Side-chain substitutions in a minibinder against a BrnT family toxin

The target is a bacterial toxin of the BrnT family, the toxic partner in a toxin–antitoxin pair. Its binding site combines a mostly hydrophobic patch of strands with a neighbouring loop and a helical stretch, both rich in charged residues. All structures here are predicted, and each effect on binding is a computed judgement of the modelled interface rather than a measurement.

Target sequence: MAASFDWNPDKNRQLAEERGVTFERVVSSIERGGIVDVLEHPDQERCPGQMIYVVDIGQYLHLVPFVTTPDGTRFLKTIIPSRKAMRDYRRRP

Starting binder, 85 residues: SAAAREERKRRMREQLAEIKKKIRALKARKQRSGAPPSSPGGQAIQAEKDELRKQLGDIWDEAIQEESGDNIYEAWRLQRELRAI

Here is the predicted structure of the unmutated complex.
């Protein structure tokens, strides 16, 4: 079965209003192969399952922190544009 | 408040800069010492590595709560440098 995603609907509405992005756009990007990297929490022994997707949304890289629940659902927490990720993953010589 | 949030972001940035200096010093110390991992010197290096990893994890958690992308990314990048030691 395909992995599922979930999120707080109030946060989704806030992101749409304040940043012009939504968790639906994140999921759509992931499904089209838009994951550039997956960042792991520095202390995986203490905080297993806490990770961050680096995803392309509208040709800009965003950090999407998430936690995976025991049933395999990925709960998306927020969507943050990242200038440093743009520098490192979109760098040209 | 917004001012308090920006101050917390600034404090995290300063903390990360200090941790970066400690990571570089730890790497240089390990390279100079040549101590085996099981020796007292190697165990001391691993203990400092573990302490810095915990500090980076704490900053990561706070940076996500404050939605500071720059601090999140920097904490992750420094953890990668630390892991490689």
């Amino acid at each position: 079965m395909a992995a599922s995603f979930d999120w707080n609907p109030d946060k989704n509405r806030q992101l749409a209003e304040e940043r012009g992005v939504t968790f639906e756009r994140v999921v759509s990007s992931i499904e089209r192969g838009g994951i550039v990297d997956v960042l792991e929490h520095p202390d995986q022994e203490r905080c297993p399952g806490q990770m961050i997707y680096v995803v392309d949304i509208g040709q800009y890289l965003h950090l999407v922190p998430f936690v995976t629940t025991p049933d395999g659902t990925r709960f998306l927490k927020t969507i943050i544009p990242s200038r440093k990720a743009m520098r490192d993953y979109r760098r040209r010589p | 408040s917004a001012a308090a949030r920006e101050e917390r972001k600034r404090r995290m940035r300063e903390q990360l800069a200090e941790i970066k200096k400690k990571i570089r010093a730890l790497k240089a110390r390990k390279q100079r010492s040549g101590a085996p991992p099981s020796s007292p010197g190697g165990q001391a290096i691993q203990a400092e590595k573990d302490e810095l990893r915990k500090q980076l994890g704490d900053i990561w958690d706070e940076a996500i709560q404050e939605e500071s992308g720059d601090n999140i990314y920097e904490a992750w990048r420094l953890q990668r440098e630390l892991r490689a030691i």

On the target, the strands carry L39, I52, L63 and P65, the loop runs through H41, P42, D43 and R46, and the helical stretch spans R83 to Y89. The binder meets them mainly with its second and third helices. Each variant is built on, and compared with, the best design so far, called the template. Substitutions are always in the binder.

The first variant combines W60F, E67G and R80Q, and the predicted effect is positive. In helix 2, W60 lies against target L39, E40, H41, P42 and I52, and the smaller phenylalanine keeps H41, P42 and I52. In the loop that follows, E67 gives up salt bridges with target K11 and R19 and a hydrogen bond to T78, leaving a glycine that only grazes R19 and I80. Binder position 80 has no lasting contact either way. Elsewhere, binder D70 gains hydrogen bonds to the backbone of target R83 and K84. No substitution can be credited alone, and all three enter the template.

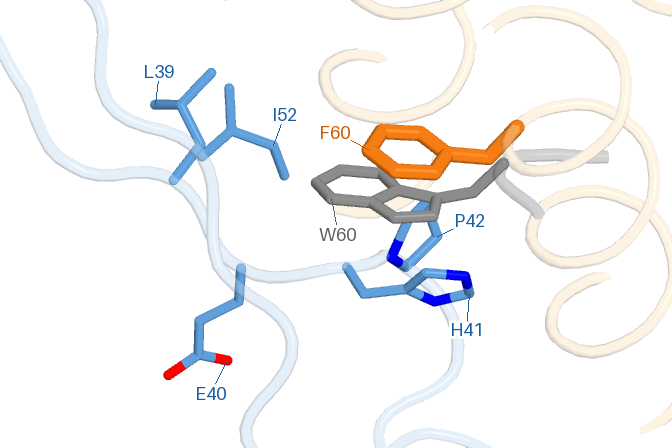
W60F beside target L39, H41, P42 and I52, with the old side chain in gray, the new one in orange and target residues in blue. Only one of the repeated predictions is pictured each time, with dashes for its possible hydrogen bonds; the discussion ignores those that don't recur across predictions.

With G57K, in helix 2, predicted affinity is much lower. The glycine's backbone accepts a hydrogen bond from target R46. Lysine loses that bond and rests against target D43, while binder R53 loses its salt bridge to D43 and its contact with E45. A lysine near an aspartate may look attractive, but here it seems to displace an existing partner.

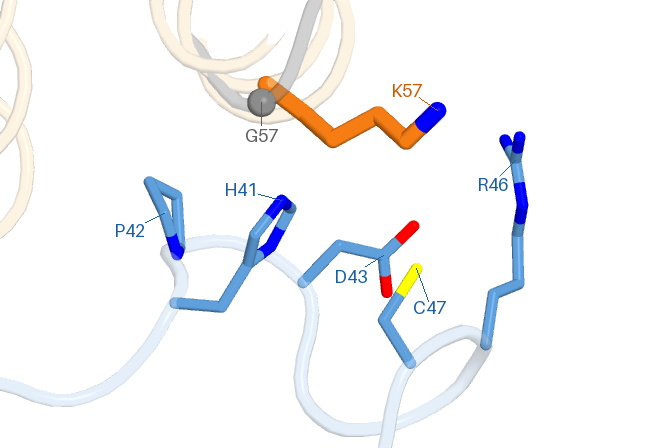
G57K with target P42, D43 and R46.

W76V, in helix 3, gives a better predicted binder. Tryptophan contacts target L39, whereas valine touches both L39 and P42, and binder Y73 now reaches target L63. A compact hydrophobic side chain probably lets the helix settle more closely against the strands. V76 joins the template.

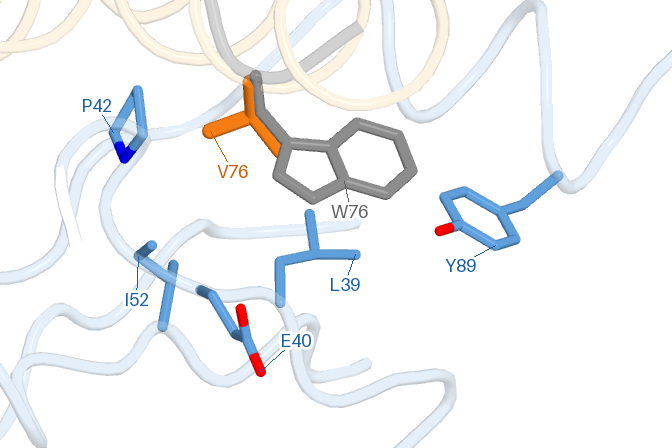
W76V with target L39, P42 and I52.

I64R, in helix 2, scores level with the template. Arginine keeps the isoleucine's contact with target P65 and adds T78, but it brings its positive charge near target K77, and the bond from binder G57 to target R46 disappears. Gains and losses may cancel, and the template keeps I64.

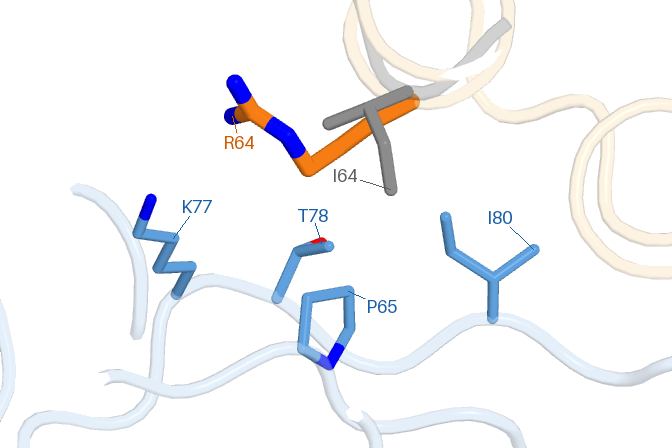
I64R with target P65, K77 and T78.

D61R is predicted to be severely damaging. In the template, this helix 2 aspartate forms a hydrogen bond with target H41 and a salt bridge with R46. Arginine forfeits both and sets a positive charge beside R46. Binder G57 and I64 also lose their hold on target R46 and P65, respectively, suggesting that the repulsion disturbs a longer stretch of the helix.

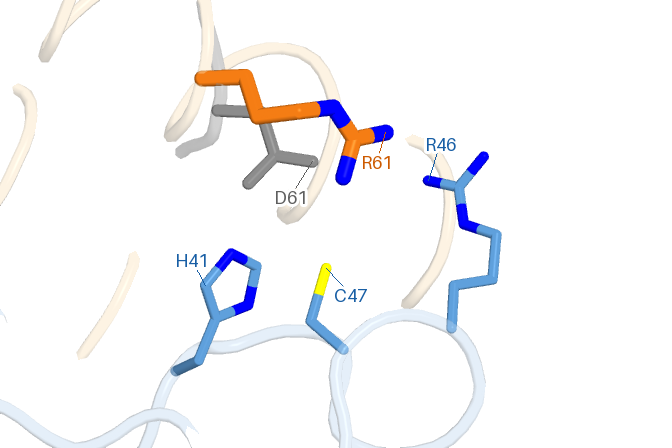
D61R with target H41 and R46.

I64V leaves predicted affinity essentially unchanged and is not adopted. The shorter valine merely brushes target P65, T78 and I80, where isoleucine sits firmly against P65. Since arginine is tolerated too, position 64 appears to make few demands.

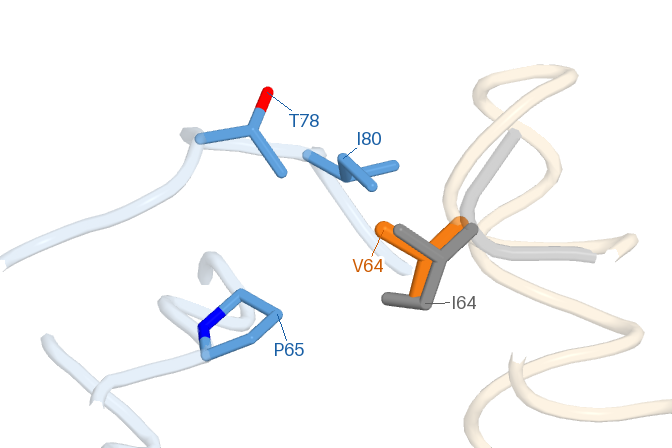
I64V with target P65, T78 and I80.

The combination of L56F, D58Q and V76M scores far below the template. In helix 2, F56 makes fuller contact with target P42 than leucine does, but Q58 loses the aspartate's salt bridge to R46. M76 keeps target L39 and trades P42 for I52 and L63, while binder Y73 loses L39 and L63. Methionine may be taking the tyrosine's space, although this variant cannot separate the three effects.

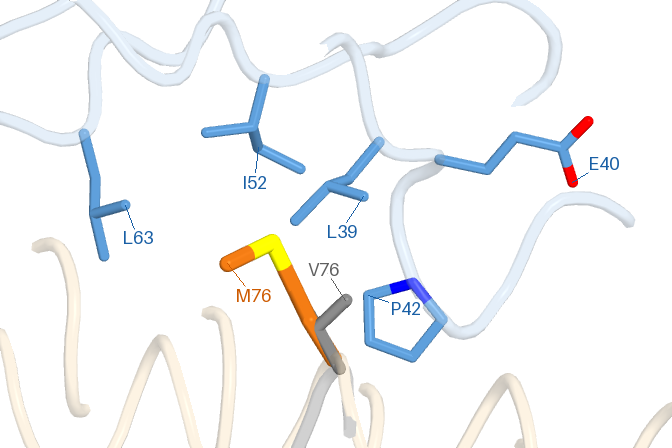
V76M with target L39, P42, I52 and L63.

Together, D70E, R77W and Q80D, all in helix 3, have a strongly negative predicted effect. D70 forms a salt bridge with target R83 and leans on K84. Glutamate has the same charge and a longer reach, yet loses the bridge and hardly meets K84. W77 removes a positive charge from near target R87 but finds no stable partner, and neither does D80. The lost bridge is a plausible cause, though it is not tested alone here.

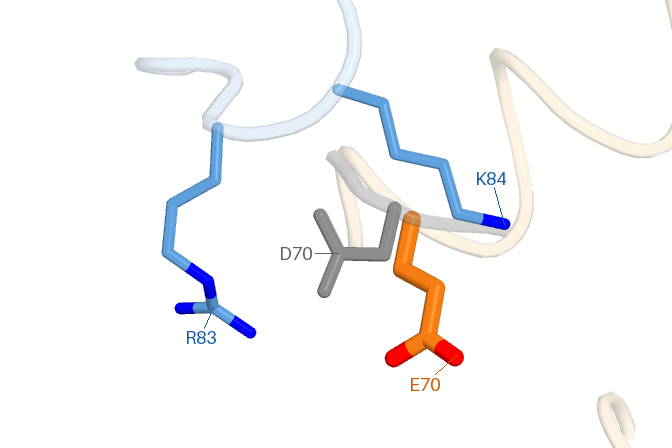
D70E with target R83 and K84.

A variant carrying F60W, I72A and Q79R is predicted to bind about as well as the template. The restored tryptophan adds target L63 and P65 to the phenylalanine's contacts. In helix 3, A72 gives up most of the isoleucine's packing against target L63 and I80, while R79 adds a hydrogen bond to the backbone of P42. The larger ring may make up for the smaller residue at 72. None of the three is kept.

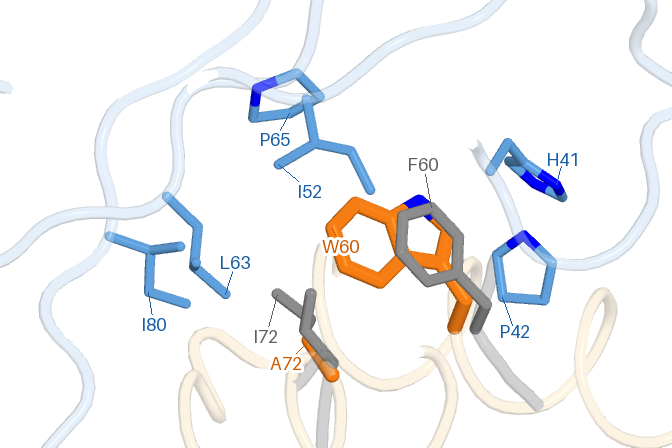
F60W and I72A with target P42, I52, L63, P65 and I80.

V76R makes a far poorer predicted binder. Arginine keeps target L39 but loses P42, and it places a charge against a hydrophobic surface. The disturbance extends to helix 2, where target R46 leaves binder G57 and D61 and engages binder K54 instead. This fits the earlier inference that position 76 suits a small, nonpolar side chain.

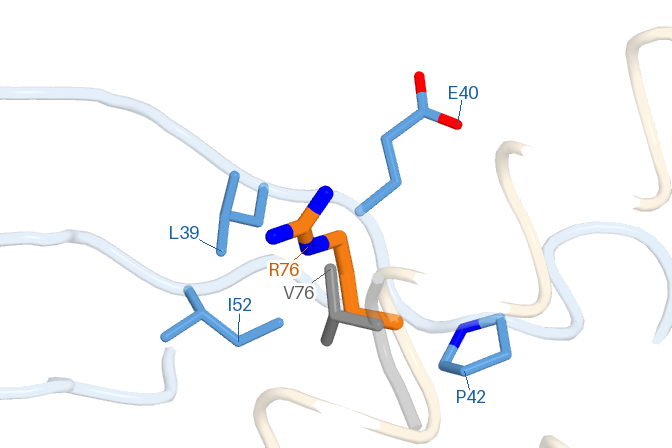
V76R with target L39, P42 and I52.

Predicted affinity is sharply lower with I23L, R53K and Q79L combined. Position 23, in helix 1, makes no persistent target contact with either residue, and L79 lies against target P42 as glutamine does. The clearest change is at 53 in helix 2, where lysine loses the arginine's salt bridge to target D43 and its contact with E45. Arginine's broad, flat tip may matter as well as its charge, but the other substitutions could contribute.

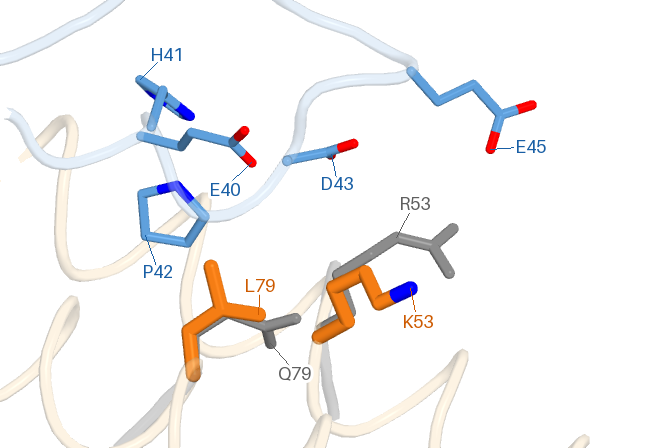
R53K and Q79L with target P42, D43 and E45.

D70I scores below the template. Isoleucine cannot form the salt bridge with target R83, and it loses K84 as well, while binder Y73 slips off target L39. Taken with D70E, this suggests that a short acidic side chain best suits this basic patch.

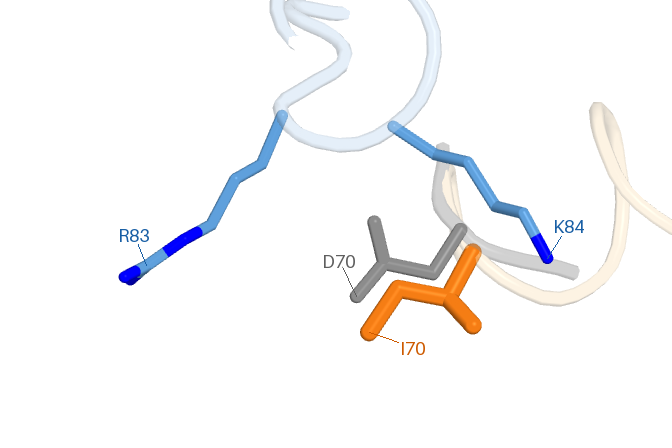
D70I with target R83 and K84.

On its own, Q79R has a neutral predicted effect. Arginine keeps the glutamine's contact with target P42 and again bonds to its backbone. An extra hydrogen bond need not improve an interface, perhaps because water could satisfy the same groups. Q79 stays.

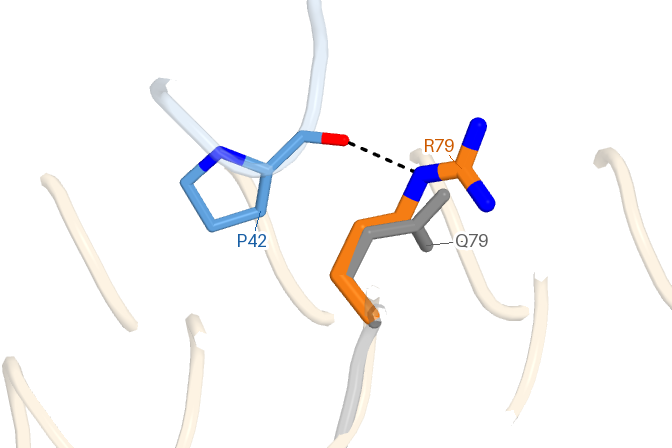
Q79R with target P42.

L56F alone is predicted to be very damaging. Leucine and phenylalanine both only skim target P42 here, so the contacts do not explain the result. It does show that L56F could suffice to account for the drop seen alongside D58Q and V76M, which leaves the effects of those two uncertain.

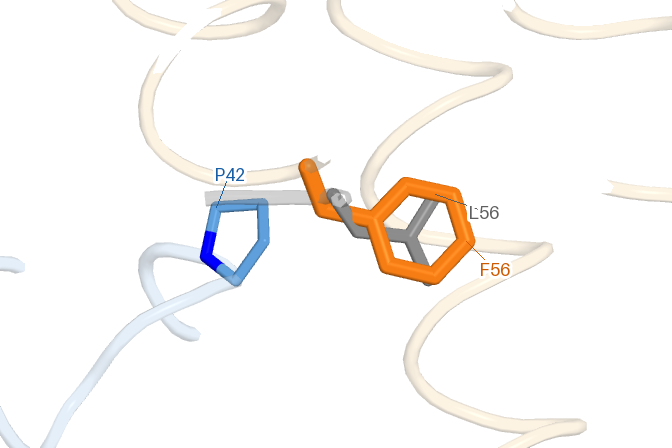
L56F with target P42.

L56I, D58N and G67I are predicted to be tolerated as a group, with no net gain. I56 fits more closely against target P42, N58 replaces the salt bridge to R46 with a hydrogen bond, and I67 settles against R19 and I80. Position 58 can therefore do without its charge, at least in this company. The template is unchanged.

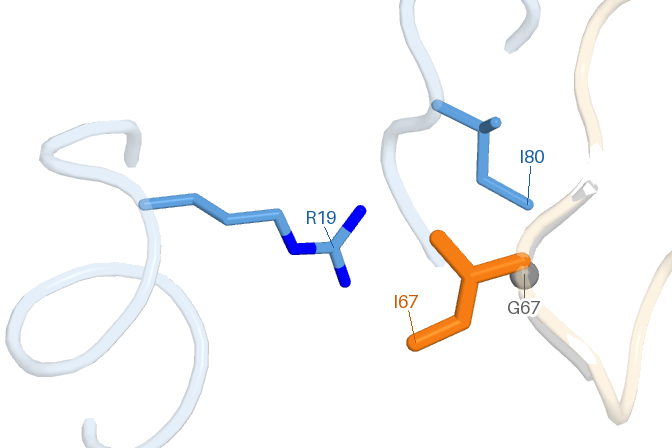
G67I with target R19 and I80.

For G57P, the predicted effect is large and negative. Proline presses against target P42 and D43, the backbone bond to R46 is lost, and binder R53 again parts from target D43 and E45. Proline can also distort a helix, but the similar pattern with lysine suggests that there is simply little room for a side chain here.

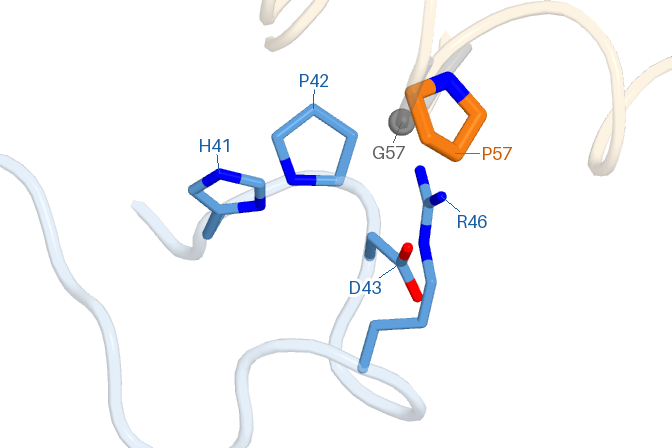
G57P with target P42, D43 and R46.

The variant with R53Q, D58G and V76F scores far below the template. Q53 loses target D43 and E45, and G58 loses the salt bridge to R46, which also lets go of the binder's G57 backbone. F76 keeps target L39 but not P42, and binder Y73 loses L39 and L63, as it does beside methionine. Any of these losses could contribute.

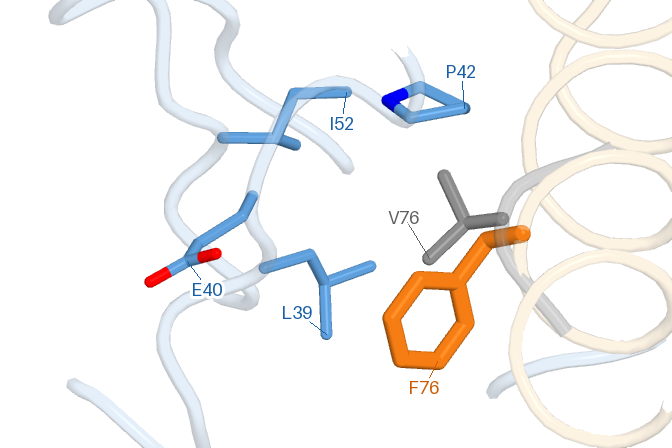
V76F with target L39, P42 and I52.

The best design overall is the template formed by W60F, E67G, R80Q and W76V. It is a much better predicted binder than the starting design, and its interface is modelled with confidence.

Final binder: SAAAREERKRRMREQLAEIKKKIRALKARKQRSGAPPSSPGGQAIQAEKDELRKQLGDIFDEAIQEGSGDNIYEAVRLQQELRAI

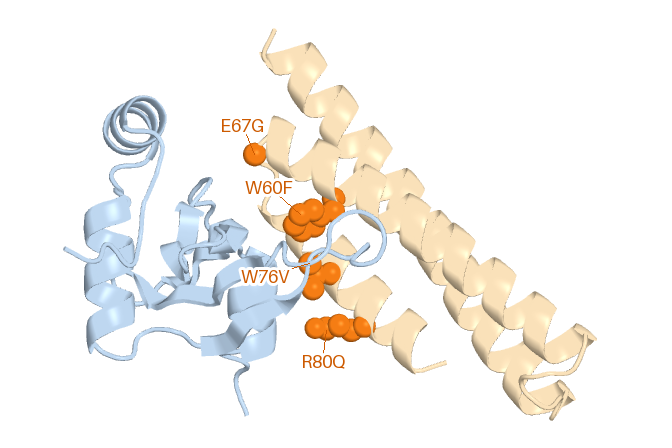
The final complex, with the target in pale blue, the binder in pale orange and the side chains that differ from the start as orange spheres.

Against this target, the predictions favor a closely fitted hydrophobic centre bordered by complementary charges. In the centre, binder F60 covers target H41, P42 and I52, I72 meets L63 and I80, and a small nonpolar residue at 76 touches L39 and P42. Binder Y73, never substituted, bridges the strands and the helical stretch and hydrogen-bonds to target D88.

Along the target's loop, the predictions favor glycine at binder position 57, aspartate at 61 for target H41 and R46, and probably arginine at 53 for D43, with an acidic or polar residue at 58 also reaching R46. At the other edge they favor aspartate at 70 facing target R83. The untested salt bridges from binder E74 to target K84 and from binder R83 to target E40 complete the border.

Binder positions 64 and 79, and perhaps 67, allow some variety. The predictions argue against adding a side chain at 57, a positive charge at 61, phenylalanine at 56, a hydrophobic residue at 70, and a bulky or charged one at 76.